# Editing a minibinder against a PH0730-like domain

The target, from an Asgard group PH0730-like N-terminal domain-containing protein: MANYKEWIKTGARGARAEFSDADIFTTILLLTNGPMGRYRLQKELKLSESSTKSLLNYCKKKALVEIYSTRKGHILSRKGKQIAKRLNTIICDHGTFPVQIFKDNAHYFVFIAKKPFESKSENGKASFKPSWQLRDIAISYGAKAILFLKVLDPQHLNFPEEGLTLEKYYPMLETTILEKFQEALQCAAFLLVVSAPTSEQARKSAIISSLKFNENFYFKIASLLSG

The starting binder: MPTVEEVIEIVKELAKNSKTLQEYRKKIDEFIKEFIKAFVKSDDPKVQKIIKALIPYKYPFDGDLGKSIEGEEEAIIRNLRKSQ

A model of the two together, with the target as the first chain:
Amino acid sequence: MANYKEWIKTGARGARAEFSDADIFTTILLLTNGPMGRYRLQKELKLSESSTKSLLNYCKKKALVEIYSTRKGHILSRKGKQIAKRLNTIICDHGTFPVQIFKDNAHYFVFIAKKPFESKSENGKASFKPSWQLRDIAISYGAKAILFLKVLDPQHLNFPEEGLTLEKYYPMLETTILEKFQEALQCAAFLLVVSAPTSEQARKSAIISSLKFNENFYFKIASLLSG
Amino acid sequence: MPTVEEVIEIVKELAKNSKTLQEYRKKIDEFIKEFIKAFVKSDDPKVQKIIKALIPYKYPFDGDLGKSIEGEEEAIIRNLRKSQ
């Protein structure tokens, strides 16, 4: 099996200090619905021009993206589309929504699917990181706050490790989330919400945190980058 | 039944015995986990207020938390005192 950690580290060490795995996966998701020009991608990722060029060169070198046209920019390759499909089976919905969970900052929501892989053995007993480690991961990607909730059936929301219910401790928050996200919560086992100073930072941090909260998810997706 | 002041003393002791912020956060998370296990079913409203005040330091959704041991400690203590 290829060492995806070495692949990420050795590809462009100096230039890659200006972008991360979060930028790679966010780019793949942003291109899911068609091509995007470099200028728009730069704005969506909130990267410098040089960092965006380096990121795109890296993605082309790894056969994740290809040039669509000089005007319309880059599009996912066949390999990139396959990875995007796998990402969208893990993340069944995501976006910005007009719901204030935190008092400040931009918000980004990620709904993590009940069955992110086809086979039960691939979905196995998922070991998720403790909340303090997930918090540290999100902060390292620019988050100011994070909320990570387990979605129960029938729909109730719990803090994941201790089974603390939102109904008991934050009943108004539970009501707000259940009312606003009825459809999205049907697909979800977890809800992750991130706040950050900008929407672009909130998106990157939420997307990468949703992959890294479970080591098995991240390794499975990251290994696809190499093959 | 535990009091706010007893919990504050534990929070201070954990800070004193931690060398890095990551170590402190791990110890706080472990303390909150054990506190919840022991007291989540208590009918004492003072104890339930303490649990609610501790939740953001295990599941940090209430805003920007400290970047140092001292900052995190001060934030936890402030929230505990406010819970009274």
């Amino acid at each position: 099996m290829a060492n995806y950690k070495e692949w990420i580290k050795t590809g462009a060490r100096g230039a890659r200090a200006e972008f991360s795995d979060a930028d790679i996966f966010t780019t793949i998701l942003l291109l899911t619905n068609g091509p995007m020009g470099r200028y728009r991608l730069q704005k969506e990722l909130k990267l410098s021009e040089s960092s965006t060029k380096s990121l795109l060169n890296y993605c082309k070198k790894k056969a994740l993206v290809e040039i669509y046209s000089t005007r319309k920019g880059h599009i996912l390759s066949r390999k990139g589309k396959q990875i995007a499909k796998r990402l969208n089976t893990i993340i069944c919905d995501h976006g910005t929504f007009p719901v204030q969970i935190f008092k400040d900052n931009a918000h980004y929501f990620v709904f993590i699917a009940k069955k992110p892989f086809e086979s039960k053995s691939e979905n196995g007993k998922a070991s998720f990181k403790p909340s303090w480690q997930l918090r540290d991961i999100a902060i390292s990607y620019g988050a100011k706050a994070i909320l990570f909730l387990k979605v129960l059936d029938p729909q109730h929301l719990n803090f994941p490790e201790e089974g603390l219910t939102l109904e008991k401790y934050y009943p108004m928050l539970e009501t707000t989330i259940l009312e606003k996200f009825q459809e999205a919560l049907q697909c979800a086992a977890f809800l992750l919400v991130v706040s950050a100073p900008t929407s672009e930072q909130a998106r990157k941090s939420a997307i990468i945190s949703s992959l890294k909260f479970n080591e098995n998810f991240y390794f499975k997706i990251a290994s696809l980058l190499s093959g | 039944m535990p009091t706010v002041e007893e919990v504050i003393e534990i929070v201070k002791e954990l800070a004193k015995n931690s060398k890095t912020l990551q170590e402190y956060r791990k110890k706080i998370d472990e303390f909150i986990k054990e506190f919840i296990k022991a007291f989540v079913k208590s009918d004492d409203p003072k104890v339930q207020k303490i649990i609610k005040a501790l939740i953001p330091y295990k599941y940090p959704f209430d805003g920007d938390l400290g970047k140092s041991i001292e900052g995190e400690e001060e934030a936890i203590i402030r929230n505990l005192r406010k819970s009274q």

The target's site includes a helix bearing Trp132, Arg135 and Asp136, a strand from Lys144 to Phe148, and a largely hydrophobic patch around Phe159, Leu164, Tyr169 and Tyr170. The binder meets it with helices 2 and 3 and a short strand. Below, residues numbered above 100 are the target's, and all others are the binder's.

All structures and outcomes here are computed, and none has been confirmed by experiment. Each mutant is built on, and compared with, the incumbent, the best design so far.

## Lys26Asp, Tyr57Asp and Asp62Gly

Lys26 rests on the target's Trp132, while Tyr57 grazes Arg135 and Asp62 grazes Tyr170. Can a mutant with aspartates at 26 and 57 and glycine at 62 out-bind the starting design?

No, it is predicted to fall far short, and no reliable pose emerges. Added negative charge or a floppier strand could be responsible, but the edits cannot be judged separately.

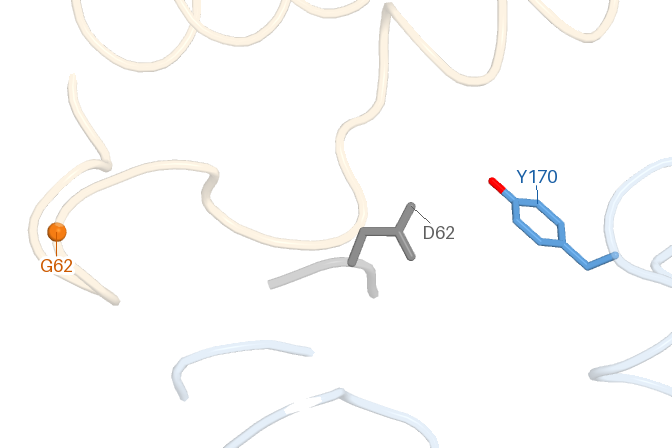
Asp62Gly near the target's Tyr170, overlaid on the earlier pose, with the old side chain gray, the new residue orange and the target blue. The close-ups each come from a single predicted structure, whose polar contacts are dashed; a bond that most other predictions lack is treated as absent in the text.

## Lys26Glu

Would reversing the charge of Lys26 alone, in helix 2 against the target's Trp132, tighten or loosen the grip?

Loosen it, by prediction. Glu26 still touches Trp132 and Arg25 joins it, but Pro60 stops packing on Ile146. An acid may sit poorly near the binder's own Asp29, though the contacts establish no cause.

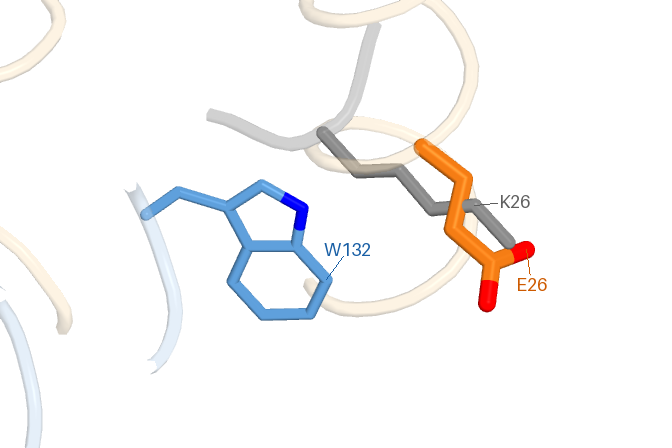
Lys26Glu beside the target's Trp132.

## Gln48Trp

Gln48, in helix 3, hydrogen-bonds to the target's Tyr169. Would tryptophan here be a gain or a loss for binding?

A large predicted loss, leaving the binder without a dependable placement. The rigid indole probably cannot reproduce the slender amide's hydrogen bond and may crowd this edge of the site.

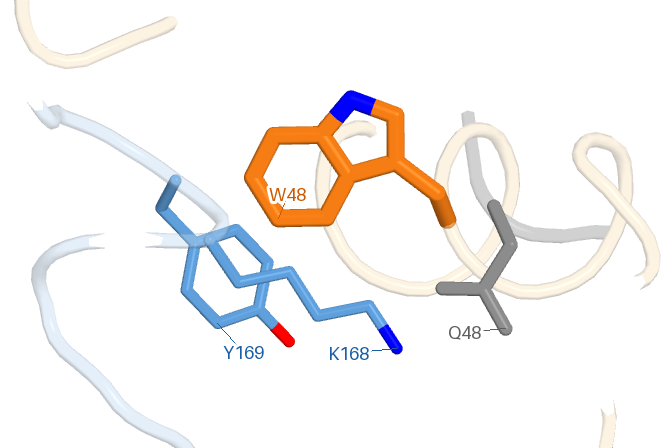
Gln48Trp with the target's Lys168 and Tyr169.

## Pro56Leu

Pro56, in helix 3, only brushes the target's Tyr170. Can the leucine mutant out-bind the incumbent?

No, it falls short in the prediction. Leu56 packs against Phe159 and Tyr170, and Tyr59 forms a backbone hydrogen bond with Ile146, but Gln22, Lys26 and Asp29 all leave Trp132. The local improvement seems to reposition the binder at the expense of helix 2.

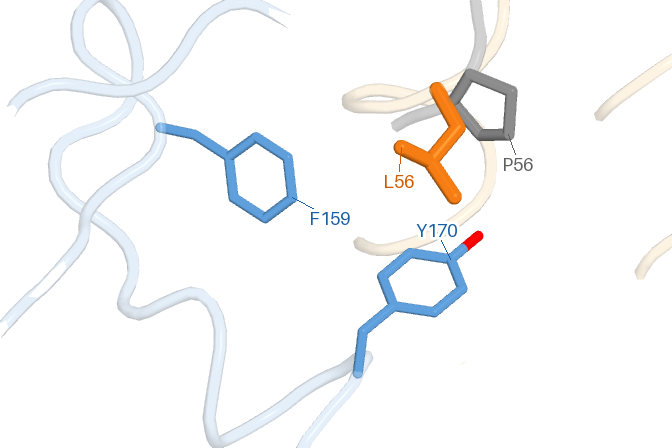
Pro56Leu with the target's Phe159 and Tyr170.

## Asp29Leu

Asp29, in helix 2, lies against the target's Trp132. Would a hydrophobic leucine tighten or loosen the grip?

Loosen it greatly, the model predicts. Leu29 finds no lasting contact, Gln22 and Lys26 lose Trp132, and Arg25 loses its salt bridge to Asp136. Leucine might seem a natural partner for tryptophan, but the short, polar aspartate apparently helps seat this helix.

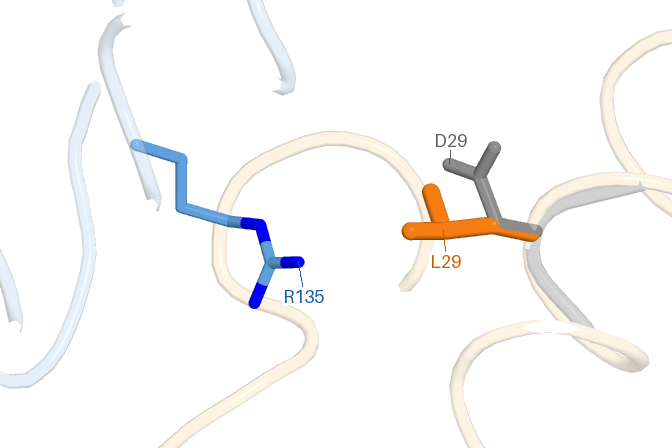
Asp29Leu near the target's Arg135, with the old binder overlaid on the new pose.

## Lys26Phe, Tyr59Ile and Leu65Trp

Lys26 touches the target's Trp132 and Leu65 touches Arg135. Tyr59 packs against Ser131, Phe159 and Pro160 and hydrogen-bonds to Glu161. Would these edits together be a gain or a loss?

A heavy loss, as modelled. Phe26 keeps Trp132, but Trp65 scarcely reaches Arg135. Ile59 retains Phe159 and Pro160 and picks up Ile146 and Leu147, giving up Ser131 and Glu161. Removing the ring at 59 may matter, although this mutant does not isolate it.

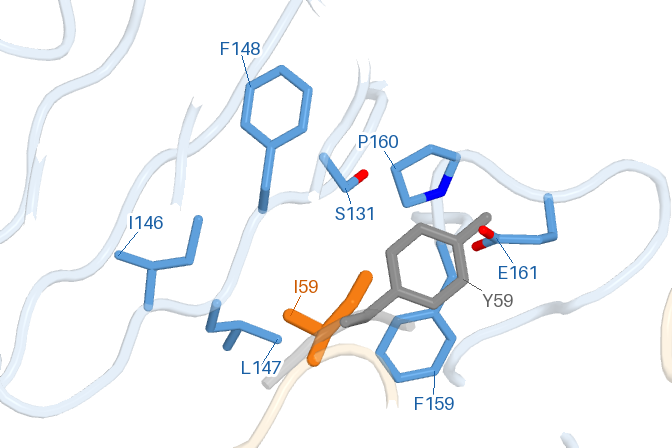
Tyr59Ile among the target's Ser131, Ile146, Leu147, Phe159, Pro160 and Glu161.

## Lys26Arg, Lys52Ala and Lys67Arg

Lys26 contacts the target's Trp132, and Lys67 sits near the like-charged Lys144. Lys52 lies along Tyr169 and Tyr170 and hydrogen-bonds to the Tyr169 backbone. Can this mutant out-bind the incumbent?

No, its predicted binding is weaker. Arg26 stays on Trp132 and Arg67 skims Ile139, while Ala52 hardly reaches either tyrosine. Lysine offers both a greasy stem and a hydrogen-bonding tip, so shortening it at 52 is a plausible cause, though the arginines may contribute.

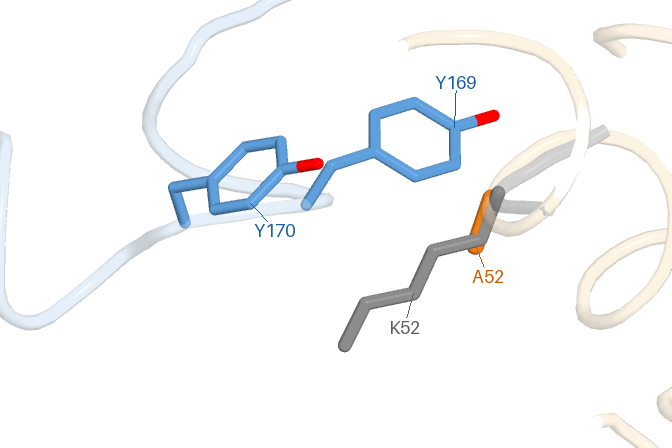
Lys52Ala beside the target's Tyr169 and Tyr170.

## Ile51Tyr

Ile51, in helix 3, packs against the target's Tyr169. Would tyrosine tighten or loosen the grip?

Loosen it sharply, according to the prediction, which settles on no trustworthy pose. A space that suits compact isoleucine probably cannot take a long ring with a polar tip.

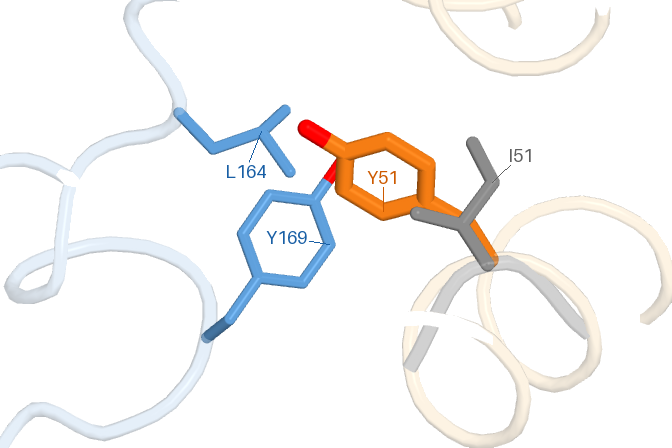
Ile51Tyr overlaid on the earlier pose, near the target's Leu164 and Tyr169.

## Gln22Met

Gln22, in helix 2, rests on the target's Trp132. Would methionine be a gain or a loss for binding?

Neither one, as computed, so Gln22 stays. Met22 makes the same contact, suggesting that the amide is not essential here.

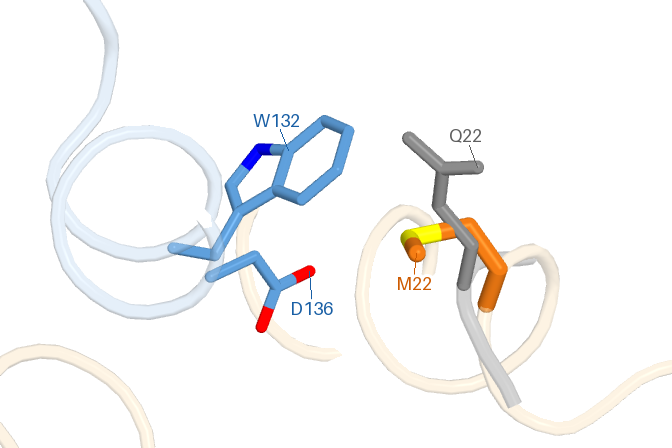
Gln22Met near the target's Trp132 and Asp136.

## Ala38Lys, Tyr59Phe and Pro60Met

Ala38 makes no regular contact with the target. Tyr59 sits against Ser131, Phe159 and Pro160, with a hydrogen bond to Glu161. Pro60, in the binder's strand, touches Arg135 and pairs with Ile146 backbone to backbone. Can this mutant out-bind the incumbent?

Yes, it is predicted to, and it becomes the incumbent. Lys38 stays clear of the target. Phe59 keeps the old packing, adds Glu161 and Leu164, and forms a backbone hydrogen bond with Phe148. Met60 settles against Leu147, Phe159 and Tyr170, where Phe61 used to lie, and Phe61 moves to Arg135 and Ile139.

The strand appears to slip by one residue, letting flexible methionine fill the hydrophobic pocket. No single edit can be given the credit.

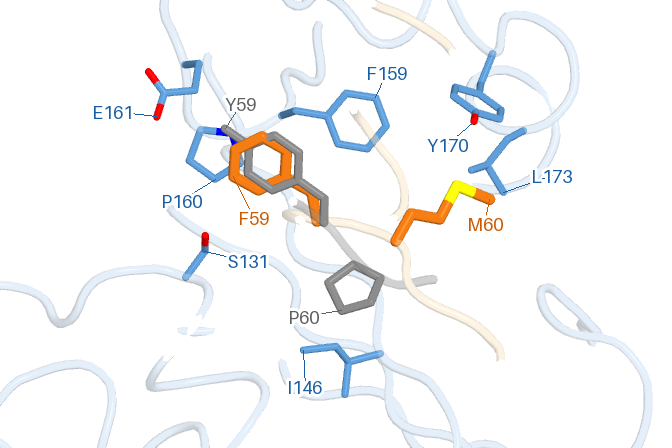
Tyr59Phe and Pro60Met among the target's Ser131, Ile146, Phe159, Pro160, Glu161, Tyr170 and Leu173.

## Val40Ala, Phe59Ile and Met60Gln

Val40, in a loop, touches the target's Gly163 and hydrogen-bonds to Lys168 through the backbone. Phe59 spans Ser131 to Leu164, and Met60 occupies the pocket by Leu147. Would these edits tighten or loosen the grip?

Loosen it considerably, by prediction. Ala40 keeps the hydrogen bond, but Ile59 packs only on Leu147 and Phe159, Gln60 leaves the pocket, and Lys52 loses Tyr169. Trading a ring and a hydrophobic chain for a branched residue and an amide likely undermines the core, though the individual shares are unknown.

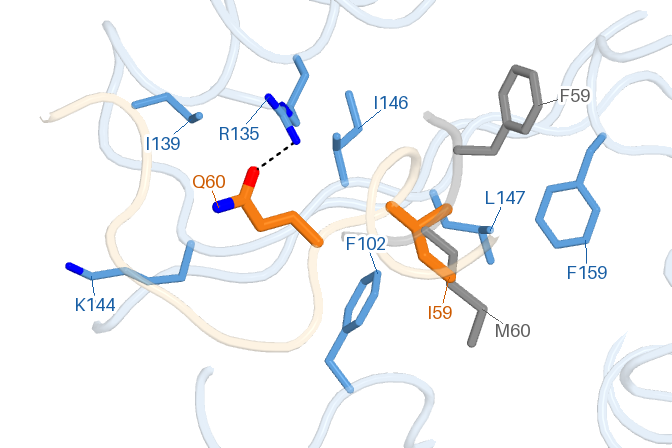
Phe59Ile and Met60Gln with the target's Phe102, Arg135, Ile146, Leu147 and Phe159.

## Lys41Glu

Lys41 lies in a loop, with no consistent target contact. Would reversing its charge be a gain or a loss?

Neither, in the model, and Lys41 remains. Glu41 also stays off the target, which probably explains the indifference.

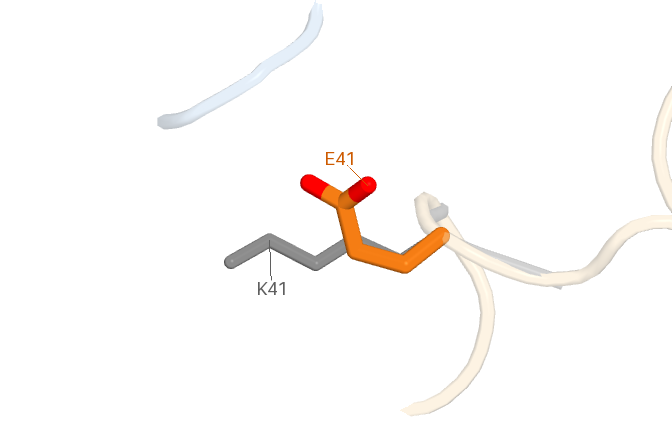
Lys41Glu, with no target residue close enough to draw.

## Arg25Lys

Arg25, in helix 2, packs on the target's Trp132 and forms a salt bridge with Asp136, close to the like-charged Arg135. Can the lysine mutant out-bind the incumbent?

Yes, it can in the prediction, and it takes over as incumbent. Lys25 preserves those interactions and also packs against Asp136, while Phe61 gains Lys144. The smaller charged tip may fit better beside Arg135.

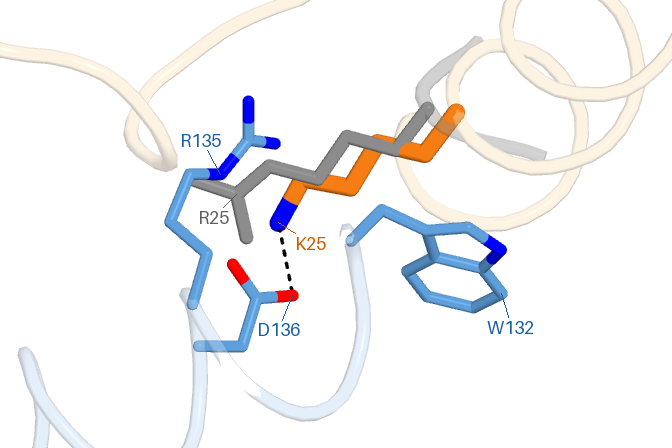
Arg25Lys with the target's Trp132, Arg135 and Asp136.

## Gln22Glu

Gln22 still leans on the target's Trp132. Would glutamate tighten or loosen the grip?

Likely neither: predicted binding is about the same, and Gln22 is kept. Glu22 holds the contact, and Lys26 moves onto Trp132. With methionine also tolerated, position 22 seems to care little about polarity.

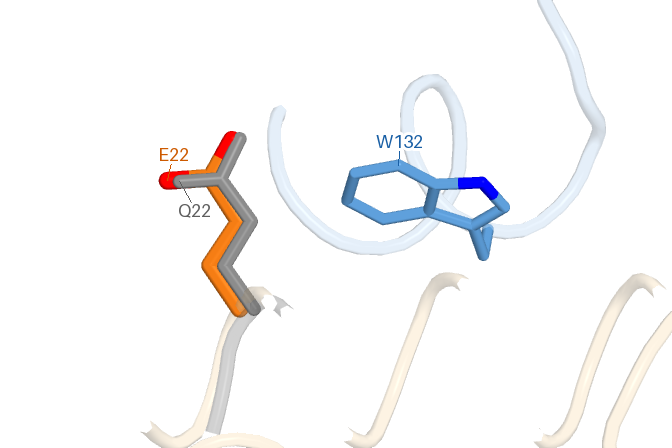
Gln22Glu beside the target's Trp132.

## Lys26Glu, Phe59Asp and Asp62Thr

In the incumbent, Lys26 only grazes the target's Trp132, Phe59 lies against Ser131 and the loop from Phe159 to Leu164, and Asp62 touches Phe102 and Ala145. Would these edits be a gain or a loss?

A large computed loss. Glu26 packs on Trp132, but Asp59 merely skims Ile146 and Leu147, Thr62 loses touch with the target, and Tyr57 stops packing on Arg135. An acid probably suits the hydrophobic setting of 59 poorly, although Lys26Glu was also unfavorable alone earlier.

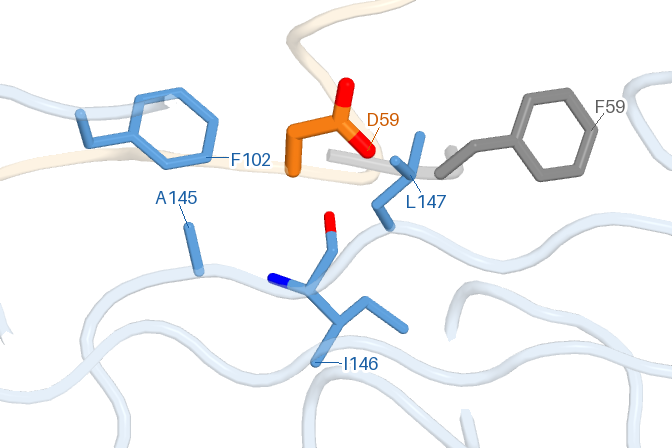
Phe59Asp near the target's Phe102, Ala145, Ile146 and Leu147, with the old binder overlaid on the new pose.

## Lys33Met, Lys58Leu and Phe61Tyr

Lys33 brushes the target's Glu161, while Lys58 forms a salt bridge with it and a backbone hydrogen bond with Ser131. Phe61 packs on Arg135, Ile139 and Lys144 through Ile146. Can this mutant out-bind the incumbent?

No, it is expected to fall short. Met33 packs on Glu161, but Leu58 loses both polar links. Tyr61 keeps Arg135, Ile139 and a backbone bond to Ile146 while shedding its packing along the strand, and Glu72 loses its salt bridge to Arg135. The missing charge pairs and the reduced packing could each contribute.

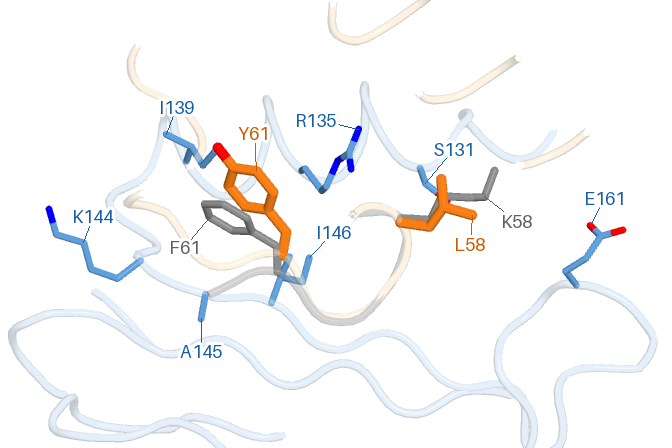
Phe61Tyr and Lys58Leu with the target's Ser131, Arg135, Ile139, Ile146 and Glu161.

## Lys26Phe

Lys26 makes only glancing contact with the target's Trp132. Would phenylalanine, as the sole edit, tighten or loosen the grip?

Probably neither, the prediction says, so Lys26 stays. Phe26 hardly meets Trp132 either. In this pose the position seems too peripheral to benefit from a ring or to need a positive charge.

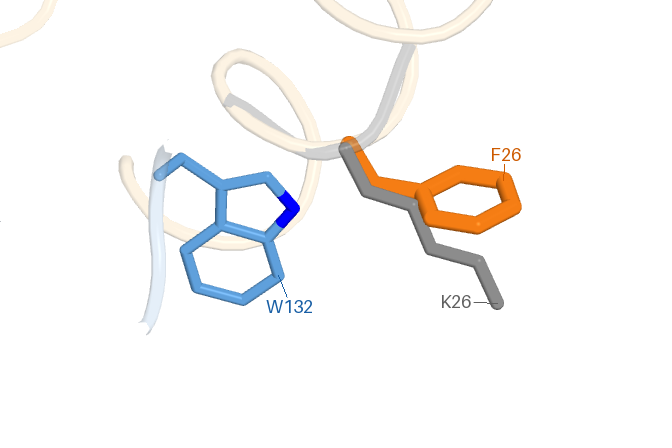
Lys26Phe near the target's Trp132.

## The resulting design

The best design overall carries Arg25Lys, Ala38Lys, Tyr59Phe and Pro60Met. It is predicted to bind far better than the starting design, with a confidently modelled interface.

Its sequence: MPTVEEVIEIVKELAKNSKTLQEYKKKIDEFIKEFIKKFVKSDDPKVQKIIKALIPYKFMFDGDLGKSIEGEEEAIIRNLRKSQ

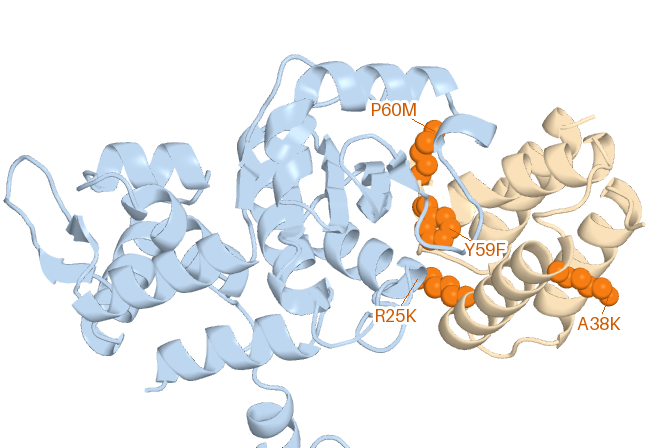
The final complex, with the target pale blue, the binder pale orange and the side chains that differ from the start as orange spheres.

## What this target wants from a binder

The predictions favor a hydrophobic core at binder positions 59 to 61: phenylalanine at 59 against the target's Phe159 and Pro160, methionine at 60 among Phe102, Leu147, Phe159 and Tyr170, and phenylalanine at 61 against Arg135 and Ile139. Backbone hydrogen bonds join this segment to the target's Phe148 and Ile146. Mutants with isoleucine or aspartate at 59, glutamine at 60 or tyrosine at 61 fare worse, though always alongside other edits.

Around the target's Tyr169, they favor a slim hydrogen-bonding glutamine at 48, a compact isoleucine at 51 and, less certainly, a long lysine at 52. By Trp132, they favor aspartate at 29 and lysine at 25, paired with Asp136. The best design also keeps salt bridges from Lys58 to Glu161 and from Glu72 to Arg135.

Positions 22 and 41 tolerate the changes tried. The predictions argue against bulky rings at 48 and 51, glutamate at 26, and leucine at 29 or 56, where added hydrophobicity comes with helix 2 losing its hold on the target's Trp132.